The target is a bacterial UDP-N-acetylglucosamine kinase.

Target sequence: MNPPPVARPQVAVLAGINGAGKTTASQHLLREALRVPSFTNADAIARGLNALDVESVAVKAGRVMLDHLHELAAARQSFAFETTLSGRAYAPWLRQLVRDGYAVHLLYYWLESADVAISRVAERVRAGGHHLPDDTVRRRYARSVRNFLELYRPVVTTWQVYDNTHGARRLIAFNNGYFDTVLDHDLWDRFHRSANDGGTIHSAGE

Starting binder sequence: MTNREFAEAILRFLLEDLARVMGISFEELEAWVERAQAEAATGDPDVRVQRKRFGDFILTAIFVPDPDLGFVLKFVIVREPR

The predicted pose of the binder on its target:
């Protein structure tokens, strides 16, 4: 069974809760990946990615965007999209893409606590963004990390986890298709604990 | 943009962050990876697994032949202070 001679199609999934830095990472990746001479195409993709981040699970807007992603996948084209990973719906689809010969790369942007996430959402509301109640942010924060570890990491081709709490992203762990590599063990332990941090502000000794 | 170009952009994105973690420039890491790949391409299997220390880190690069890409780079990095 030989692989096809055509280069393997690619998906970049830019993941993390609202305010974690997915949009900035999307724009950087698009500039590097596309090498576009103007931001016109990158702006259109970034606006689409931003729309997915803001309203990605809204019923009607989400269906239009999902139909577009499905069309790209049927055409065997490489693409990127943003998601919080707080929902479970992408997991079976990404698994199928891998079975169909896609390389799926999951880039996860993490904040060190739910309180940081709440602060980031509050900043975006003051700048005209959508309001999310603190309790909703806490639930989505913990669920997103849990879903990354339990649902998404097992089905993707590669993954990377970034701490984006302190102004510049910091790679803390990754898998590039061979081994899991942990670059910062204290932050990686904290990442795992944050999957269960639904409503806890902090724990002693961390 | 081609699937190959997209795959290379994903790898470049990761290498930029690894260089920052290791405290070296992206250009230095990229230059080493390029030389290691050129050596792996000679057909000598002994050079398909190469290691280099960058400060407190050891990078092991594994160049796996690929009919579409020539080689796929896989790597492991370990923090090992001197």

Every structure and every effect on binding described here is a computed prediction, and none has been measured.

The starting binder is the first template, and the first round gives it F6Q and L11M. Its F6 rests against target Q10, A12, S78 and F79, while its L11 only grazes target N176. Do these changes compromise predicted binding?

Yes, predicted binding is compromised, and the template stays. The variant cannot be placed reliably on the target, so its contacts are unknown. Trading a well-surrounded aromatic ring for a polar amide is the likelier cause, though the changes are not tested apart.

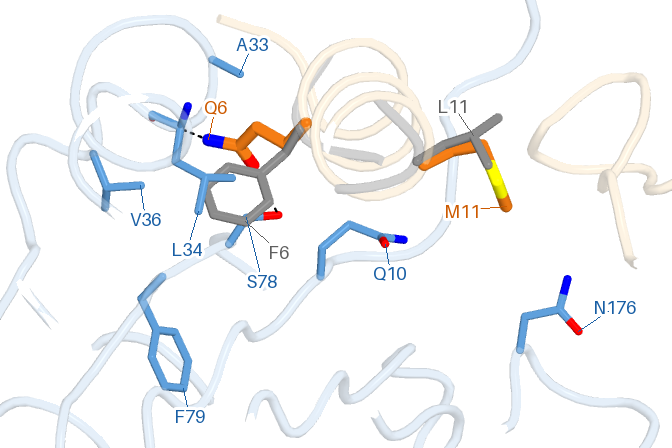
F6Q and L11M near target Q10, S78, F79 and N176, with old side chains gray, new ones orange and target residues blue. Here and below, any dashes link polar atoms that lie close in one sampled model; the text goes by what most predictions agree on, which may be fewer bonds.

Binder F13, in the first helix, touches target H28, L29, L107, Y162 and R169, and binder I77, in the third strand, touches target F174 and L183. Suppose someone claims that F13P with I77K makes a better predicted binder. Agree or disagree?

Disagree; it is predicted to bind worse, and no dependable binding arrangement emerges. Either change could be responsible: proline removes the ring and tends to disrupt a helix, while lysine brings a charge to a nonpolar patch.

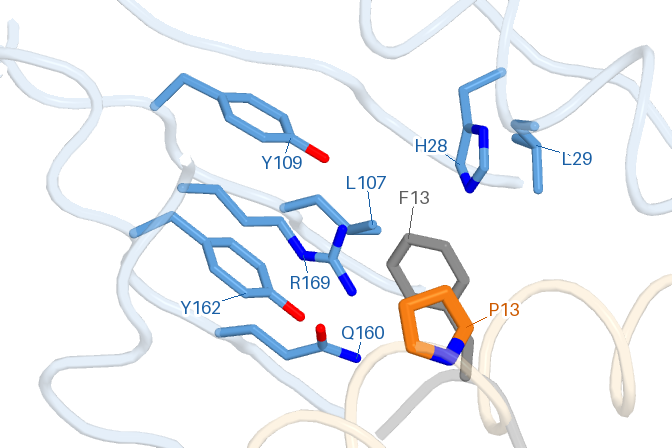
F13P among target H28, L29, L107, Y162 and R169.

Binder V76, in the third strand, lies against target F179. Would V76S tighten or loosen the modelled grip on the target?

Tighten it, by a large predicted margin, and this variant becomes the template. The serine still meets F179. Elsewhere, binder A9 reaches target L34, binder M1 leaves target A33, and hydrogen bonds disappear from binder E16 to target H28 and from binder K74 to the backbone of target G177. A smaller, polar side chain may sit more comfortably beside this target loop, but the contacts do not explain so large a gain.

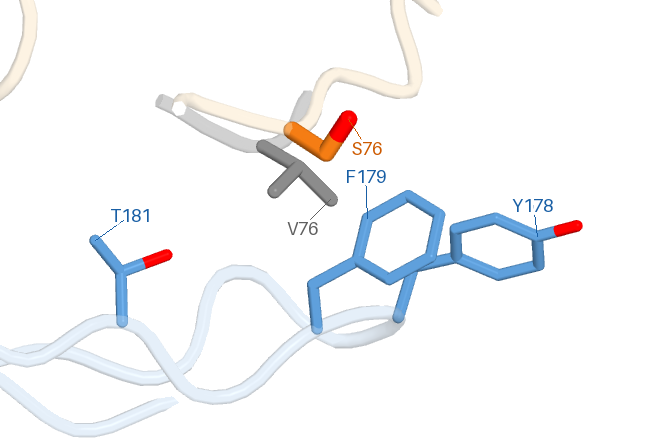
V76S beside target Y178, F179 and T181.

On either side of that serine, binder F75 touches target F174 and N176, and binder I77 now touches target T181 and L183. Does pairing F75L with I77L favour predicted binding or disfavour it?

It favours predicted binding, and both changes join the template. L75 only brushes the target, while L77 keeps the L183 contact and forms a backbone hydrogen bond to T181. Binder E16 also regains its bond to target H28. The leucines may let the strand settle better along the target loop, though neither can be credited alone.

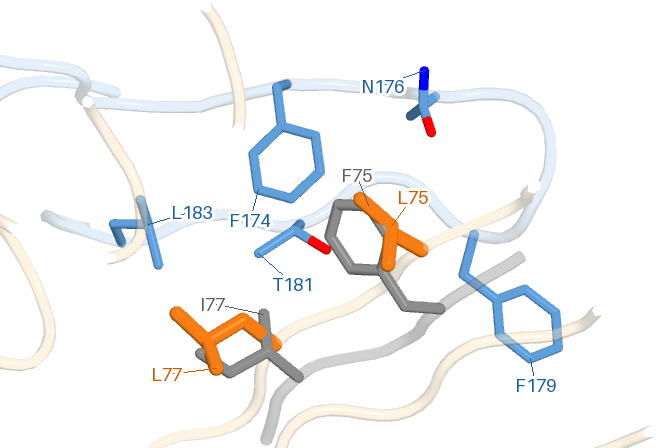
F75L and I77L with target F174, N176, F179, T181 and L183.

Binder F57, in the second strand, has no lasting contact with the target, and binder D68, in a loop, just skims target A7. Can you tell me if F57W with D68A compromises predicted binding?

It doesn't; the model has binding strengthened, and both changes are carried forward. W57 reaches target L183, A68 nestles against target P5, V6 and A7, and neighbouring binder P67 also meets P5. The larger ring plausibly bridges a gap, while alanine may suit that nonpolar stretch better than a charged aspartate. Their separate shares are unknown.

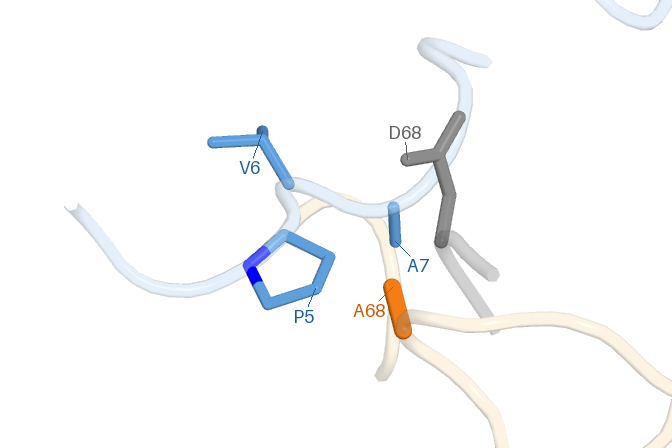
D68A beside target P5, V6 and A7, with the old binder laid onto the new pose.

Binder N3 lies along target A7, R8 and P9 and hydrogen-bonds to target S78 and the A7 backbone. Binder A68 touches target P5, V6 and A7. The claim is that N3E with A68I improves predicted binding. Do you agree?

No, the variant is expected to bind worse and is set aside. E3 trades its predecessor's hydrogen bonds for a bond to the backbone of target R8. I68 also reaches R8, and binder D66 forms a salt bridge with it, but binder P67 leaves target P5 and binder L75 loses a backbone bond to target N176. The new contacts apparently fail to make up for those displaced.

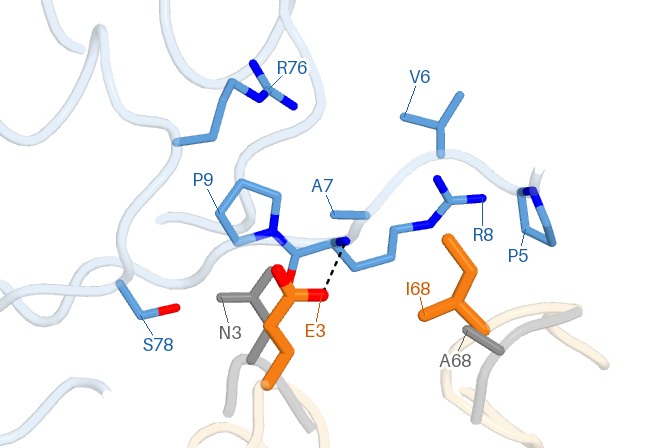
N3E and A68I with target P5 through P9, R76 and S78.

Binder Q37, in the second helix, has no regular partner on the target, while binder L75 touches target N176 and bonds to it through the backbone. Would Q37R with L75F tighten or loosen the predicted grip?

Neither, likely, so the template stands. R37 finds no partner either, and F75 keeps the same links to N176, although binder L14 loses touch with target F174. A backbone bond needs no particular side chain, which may explain the tolerance.

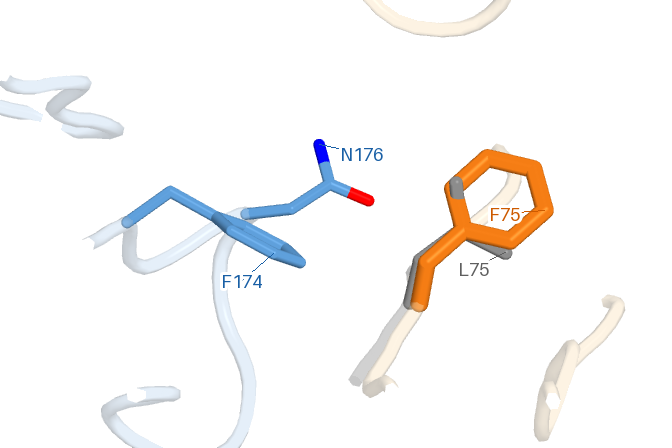
L75F next to target F174 and N176.

In the binder's first helix, L14 sits against target Q160, F174 and N176, and L11 has only a glancing contact with N176. Do L11Y and L14G together favour or disfavour modelled binding?

They disfavour it heavily in the prediction, which finds no trustworthy placement for the binder. Glycine removes a well-seated side chain and tends to destabilise helices, so L14G is the natural suspect. The bulky tyrosine may also contribute.

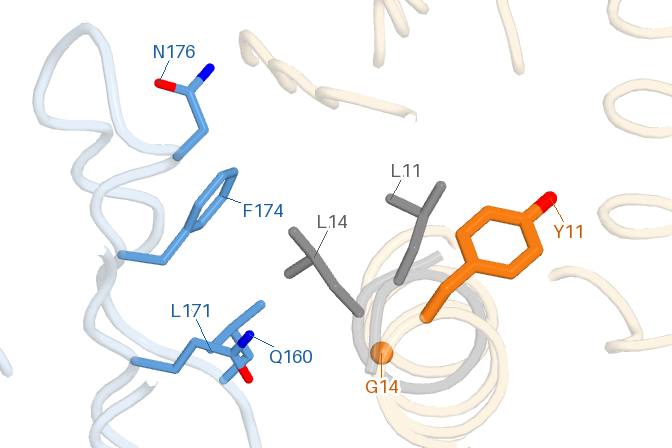
L11Y and L14G with target Q160, L171, F174 and N176.

The template's F13 touches target L29, L107, Y162 and R169, and its R51, in the first strand, brushes target Y178. Does F13M with R51P compromise predicted binding?

Yes, computed binding is weaker. M13 touches target H28 and L29 but no longer L107, Y162 or R169, and P51 makes no lasting contact. A new salt bridge from binder R12 to target E32 does not rescue the variant. Methionine probably fills the site less well than a ring, and proline may distort the strand.

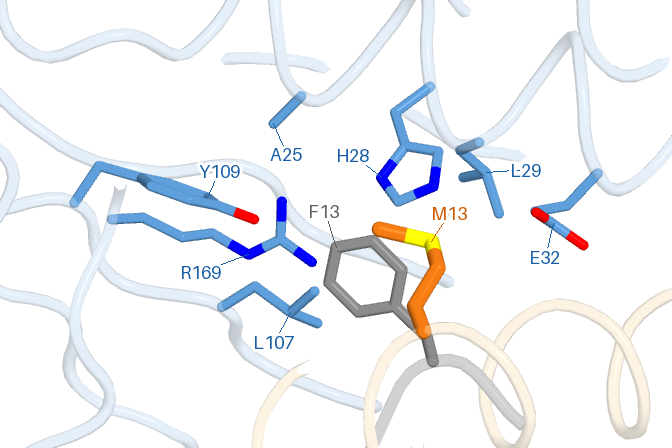
F13M among target H28, L29, E32, L107 and R169.

Binder A68 rests on target P5, V6 and A7, and binder L75 on target N176. Would you agree that A68V with L75F makes a better predicted binder than the template?

No, it is predicted to bind worse. Both new residues keep their predecessors' contacts, but binder L69 comes away from target A7. Since L75F makes little difference alongside Q37R, suspicion falls on valine. Like isoleucine, it branches close to the backbone and may crowd a loop where alanine fits.

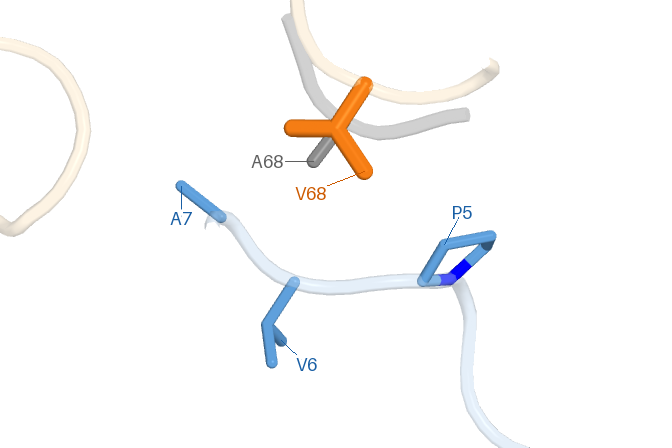
A68V against target P5, V6 and A7.

At the tip of the binder, M1 leans on target L34. Would M1H tighten or loosen the computed grip?

Probably neither; the prediction is about level, and methionine stays. Histidine holds no consistent contact with the target, which suggests that this terminal contact with L34 contributes little.

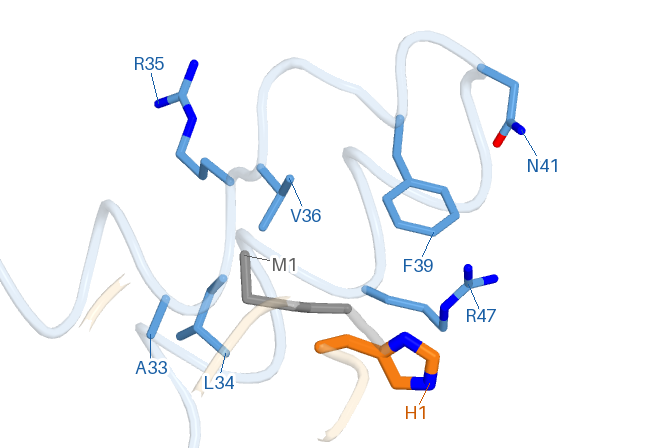
M1H near target A33, L34, R35 and V36.

Binder F13 contacts target L29, L107, Y162 and R169, and binder L14 contacts target Q160, F174 and N176. Does F13N with L14F favour predicted binding or disfavour it?

It disfavours it, according to the model. N13 keeps L29 and hydrogen-bonds to R169 but gives up L107 and Y162. F14 retains the leucine's partners, while target L171 exchanges binder D17 for V21. The loss of the ring at position 13 seems the likelier cause, since a small amide covers much less nonpolar surface.

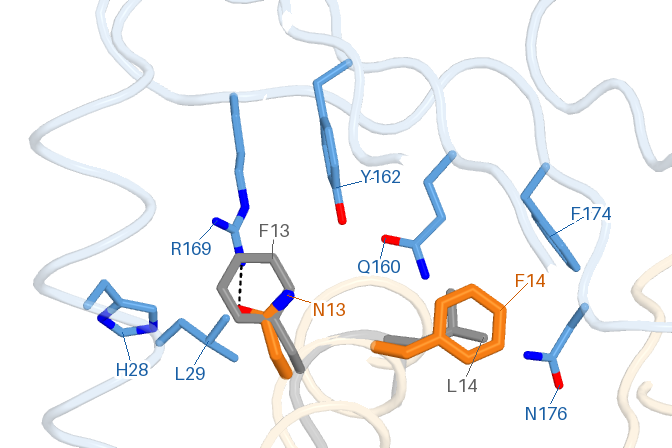
F13N and L14F with target L29, Q160, Y162, R169, F174 and N176.

Binder L77 lies against target L183. Can you tell me whether L77K, on its own, compromises predicted binding?

It does; modelled binding weakens, and leucine is kept. Lysine finds no stable contact, and other links lapse too: binder L14 with target N176, binder I62 with target Y178, and binder A68 with target P5. Binder E16 gains a hydrogen bond to target H28 and a salt bridge to target R169, evidently too little to compensate. The L183 patch appears to need a nonpolar partner, which also fits the round containing I77K.

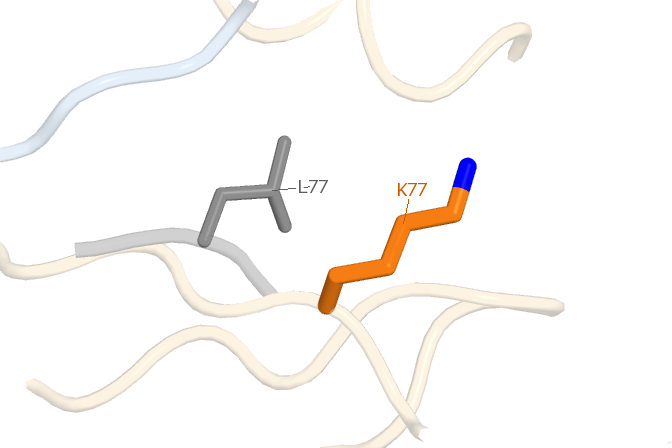
L77K, with the old binder laid onto the new pose and no target residue near enough to draw.

Binder L11 skims target N176, and binder L14 sits against target Q160, F174 and N176. Say the claim is that L11Q with L14F outdoes the template in predicted binding. Agree or disagree?

Disagree; it is predicted to be about equal, and the template stays. Q11 has no regular contact, and F14 keeps the leucine's partners, though binder F13 slips from target Y162. Position 14 seems to accept either large nonpolar residue, which strengthens the case that F13N causes the earlier loss when paired with L14F.

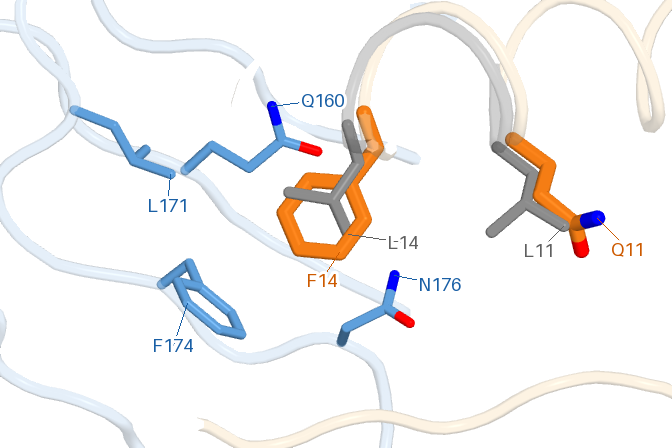
L11Q and L14F beside target Q160, L171, F174 and N176.

The ring of binder F13 lies among target L29, L107, Y162 and R169. Would F13Y, which adds a hydroxyl, tighten or loosen the predicted grip?

Most likely neither, so phenylalanine remains. Tyrosine keeps those contacts, touches target H28 and hydrogen-bonds to target Y109 and R169, while binder E16 gains links to H28 and R169. The new polar bonds may only repay the cost of shedding water. Set beside proline, methionine and asparagine, this result suggests that the aromatic ring is what matters.

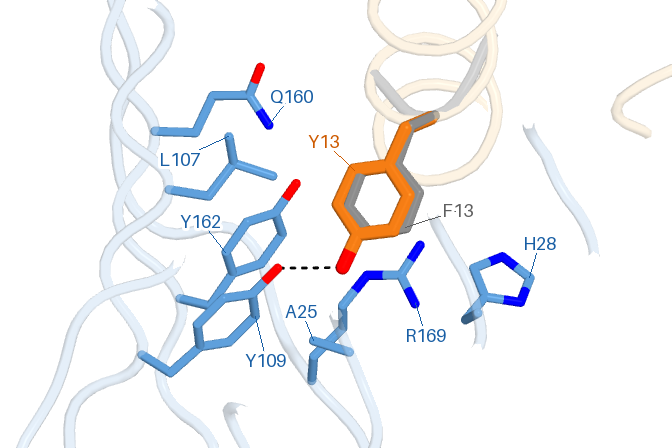
F13Y among target H28, L107, Y109, Y162 and R169.

Binder M1 has target L34 as its partner. Does M1I favour or disfavour computed binding?

Neither, it seems, and the template is unchanged. Isoleucine preserves the nonpolar contact with L34. Histidine loses it with much the same outcome, so this position appears to be permissive.

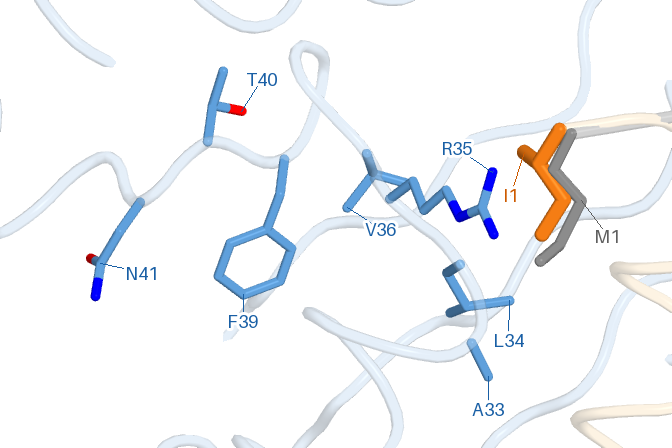
M1I near target A33, L34, R35 and V36.

Binder R51 makes only light contact with target Y178. Does R51K compromise predicted binding?

No, binding is predicted to be intact, though no better, and arginine stays. Lysine keeps the positive charge but has no persistent contact. Binder M1 picks up target A33, and binder L75 no longer rests against target N176. A conservative swap at the rim of the interface probably has little to disturb.

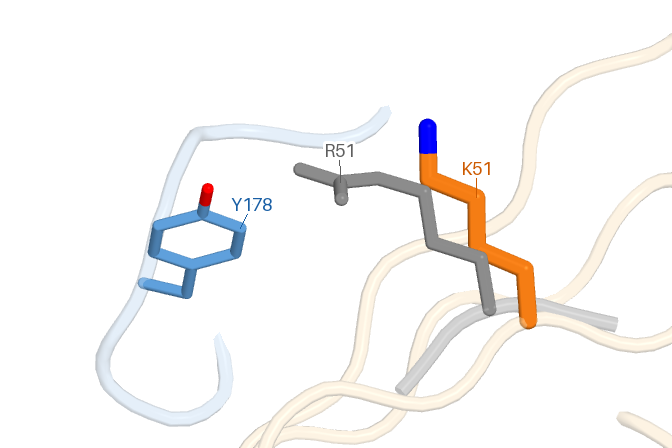
R51K beside target Y178.

Which design comes out best overall?

It is the template carrying F57W, D68A, F75L, V76S and I77L. It is predicted to bind far better than the starting binder, and its interface is modelled with confidence.

Final sequence: MTNREFAEAILRFLLEDLARVMGISFEELEAWVERAQAEAATGDPDVRVQRKRFGDWILTAIFVPDPALGFVLKLSLVREPR

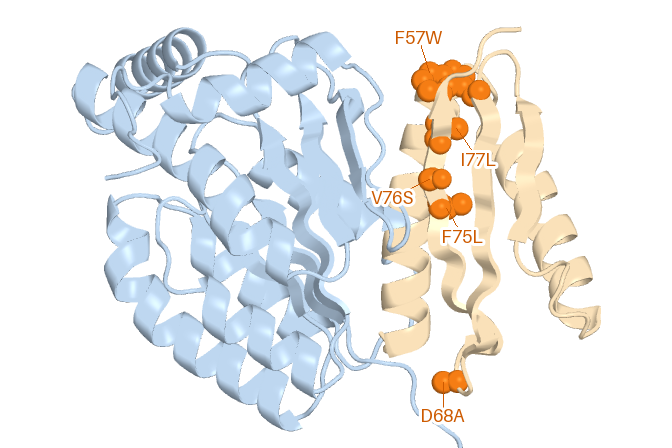
The whole final complex, with the target pale blue, the binder pale orange and the side chains that differ from the start as orange spheres.

So what does this target want from a binder?

The predictions favour a first helix with large nonpolar side chains facing the target: F6 against target Q10, A12, S78 and F79, phenylalanine or tyrosine at 13 against target L29, L107, Y162 and R169, and leucine or phenylalanine at 14 against target Q160, F174 and N176. Polar links flank them, with binder N3 bonding to target A7 and S78, and binder D17, never varied, to target Y162 and R169.

Beyond the helix, they favour serine over valine at binder position 76, beside target Y178 and F179, which is the clearest gain from a single change. They also favour leucine at 77 and tryptophan at 57 against target L183, and a small alanine at 68 against target P5, V6 and A7, although these gains come from paired changes. At binder position 75, either leucine or phenylalanine supports the backbone bond to target N176.

The predictions argue against lysine at binder position 77 and, less directly because the changes come in pairs, against losing the ring at 6 or 13, glycine at 14, glutamate at 3, branched residues at 68, and proline within a helix or strand. Extra hydrogen bonds and salt bridges bring no assured gain in predicted binding, especially where nonpolar contact is given up.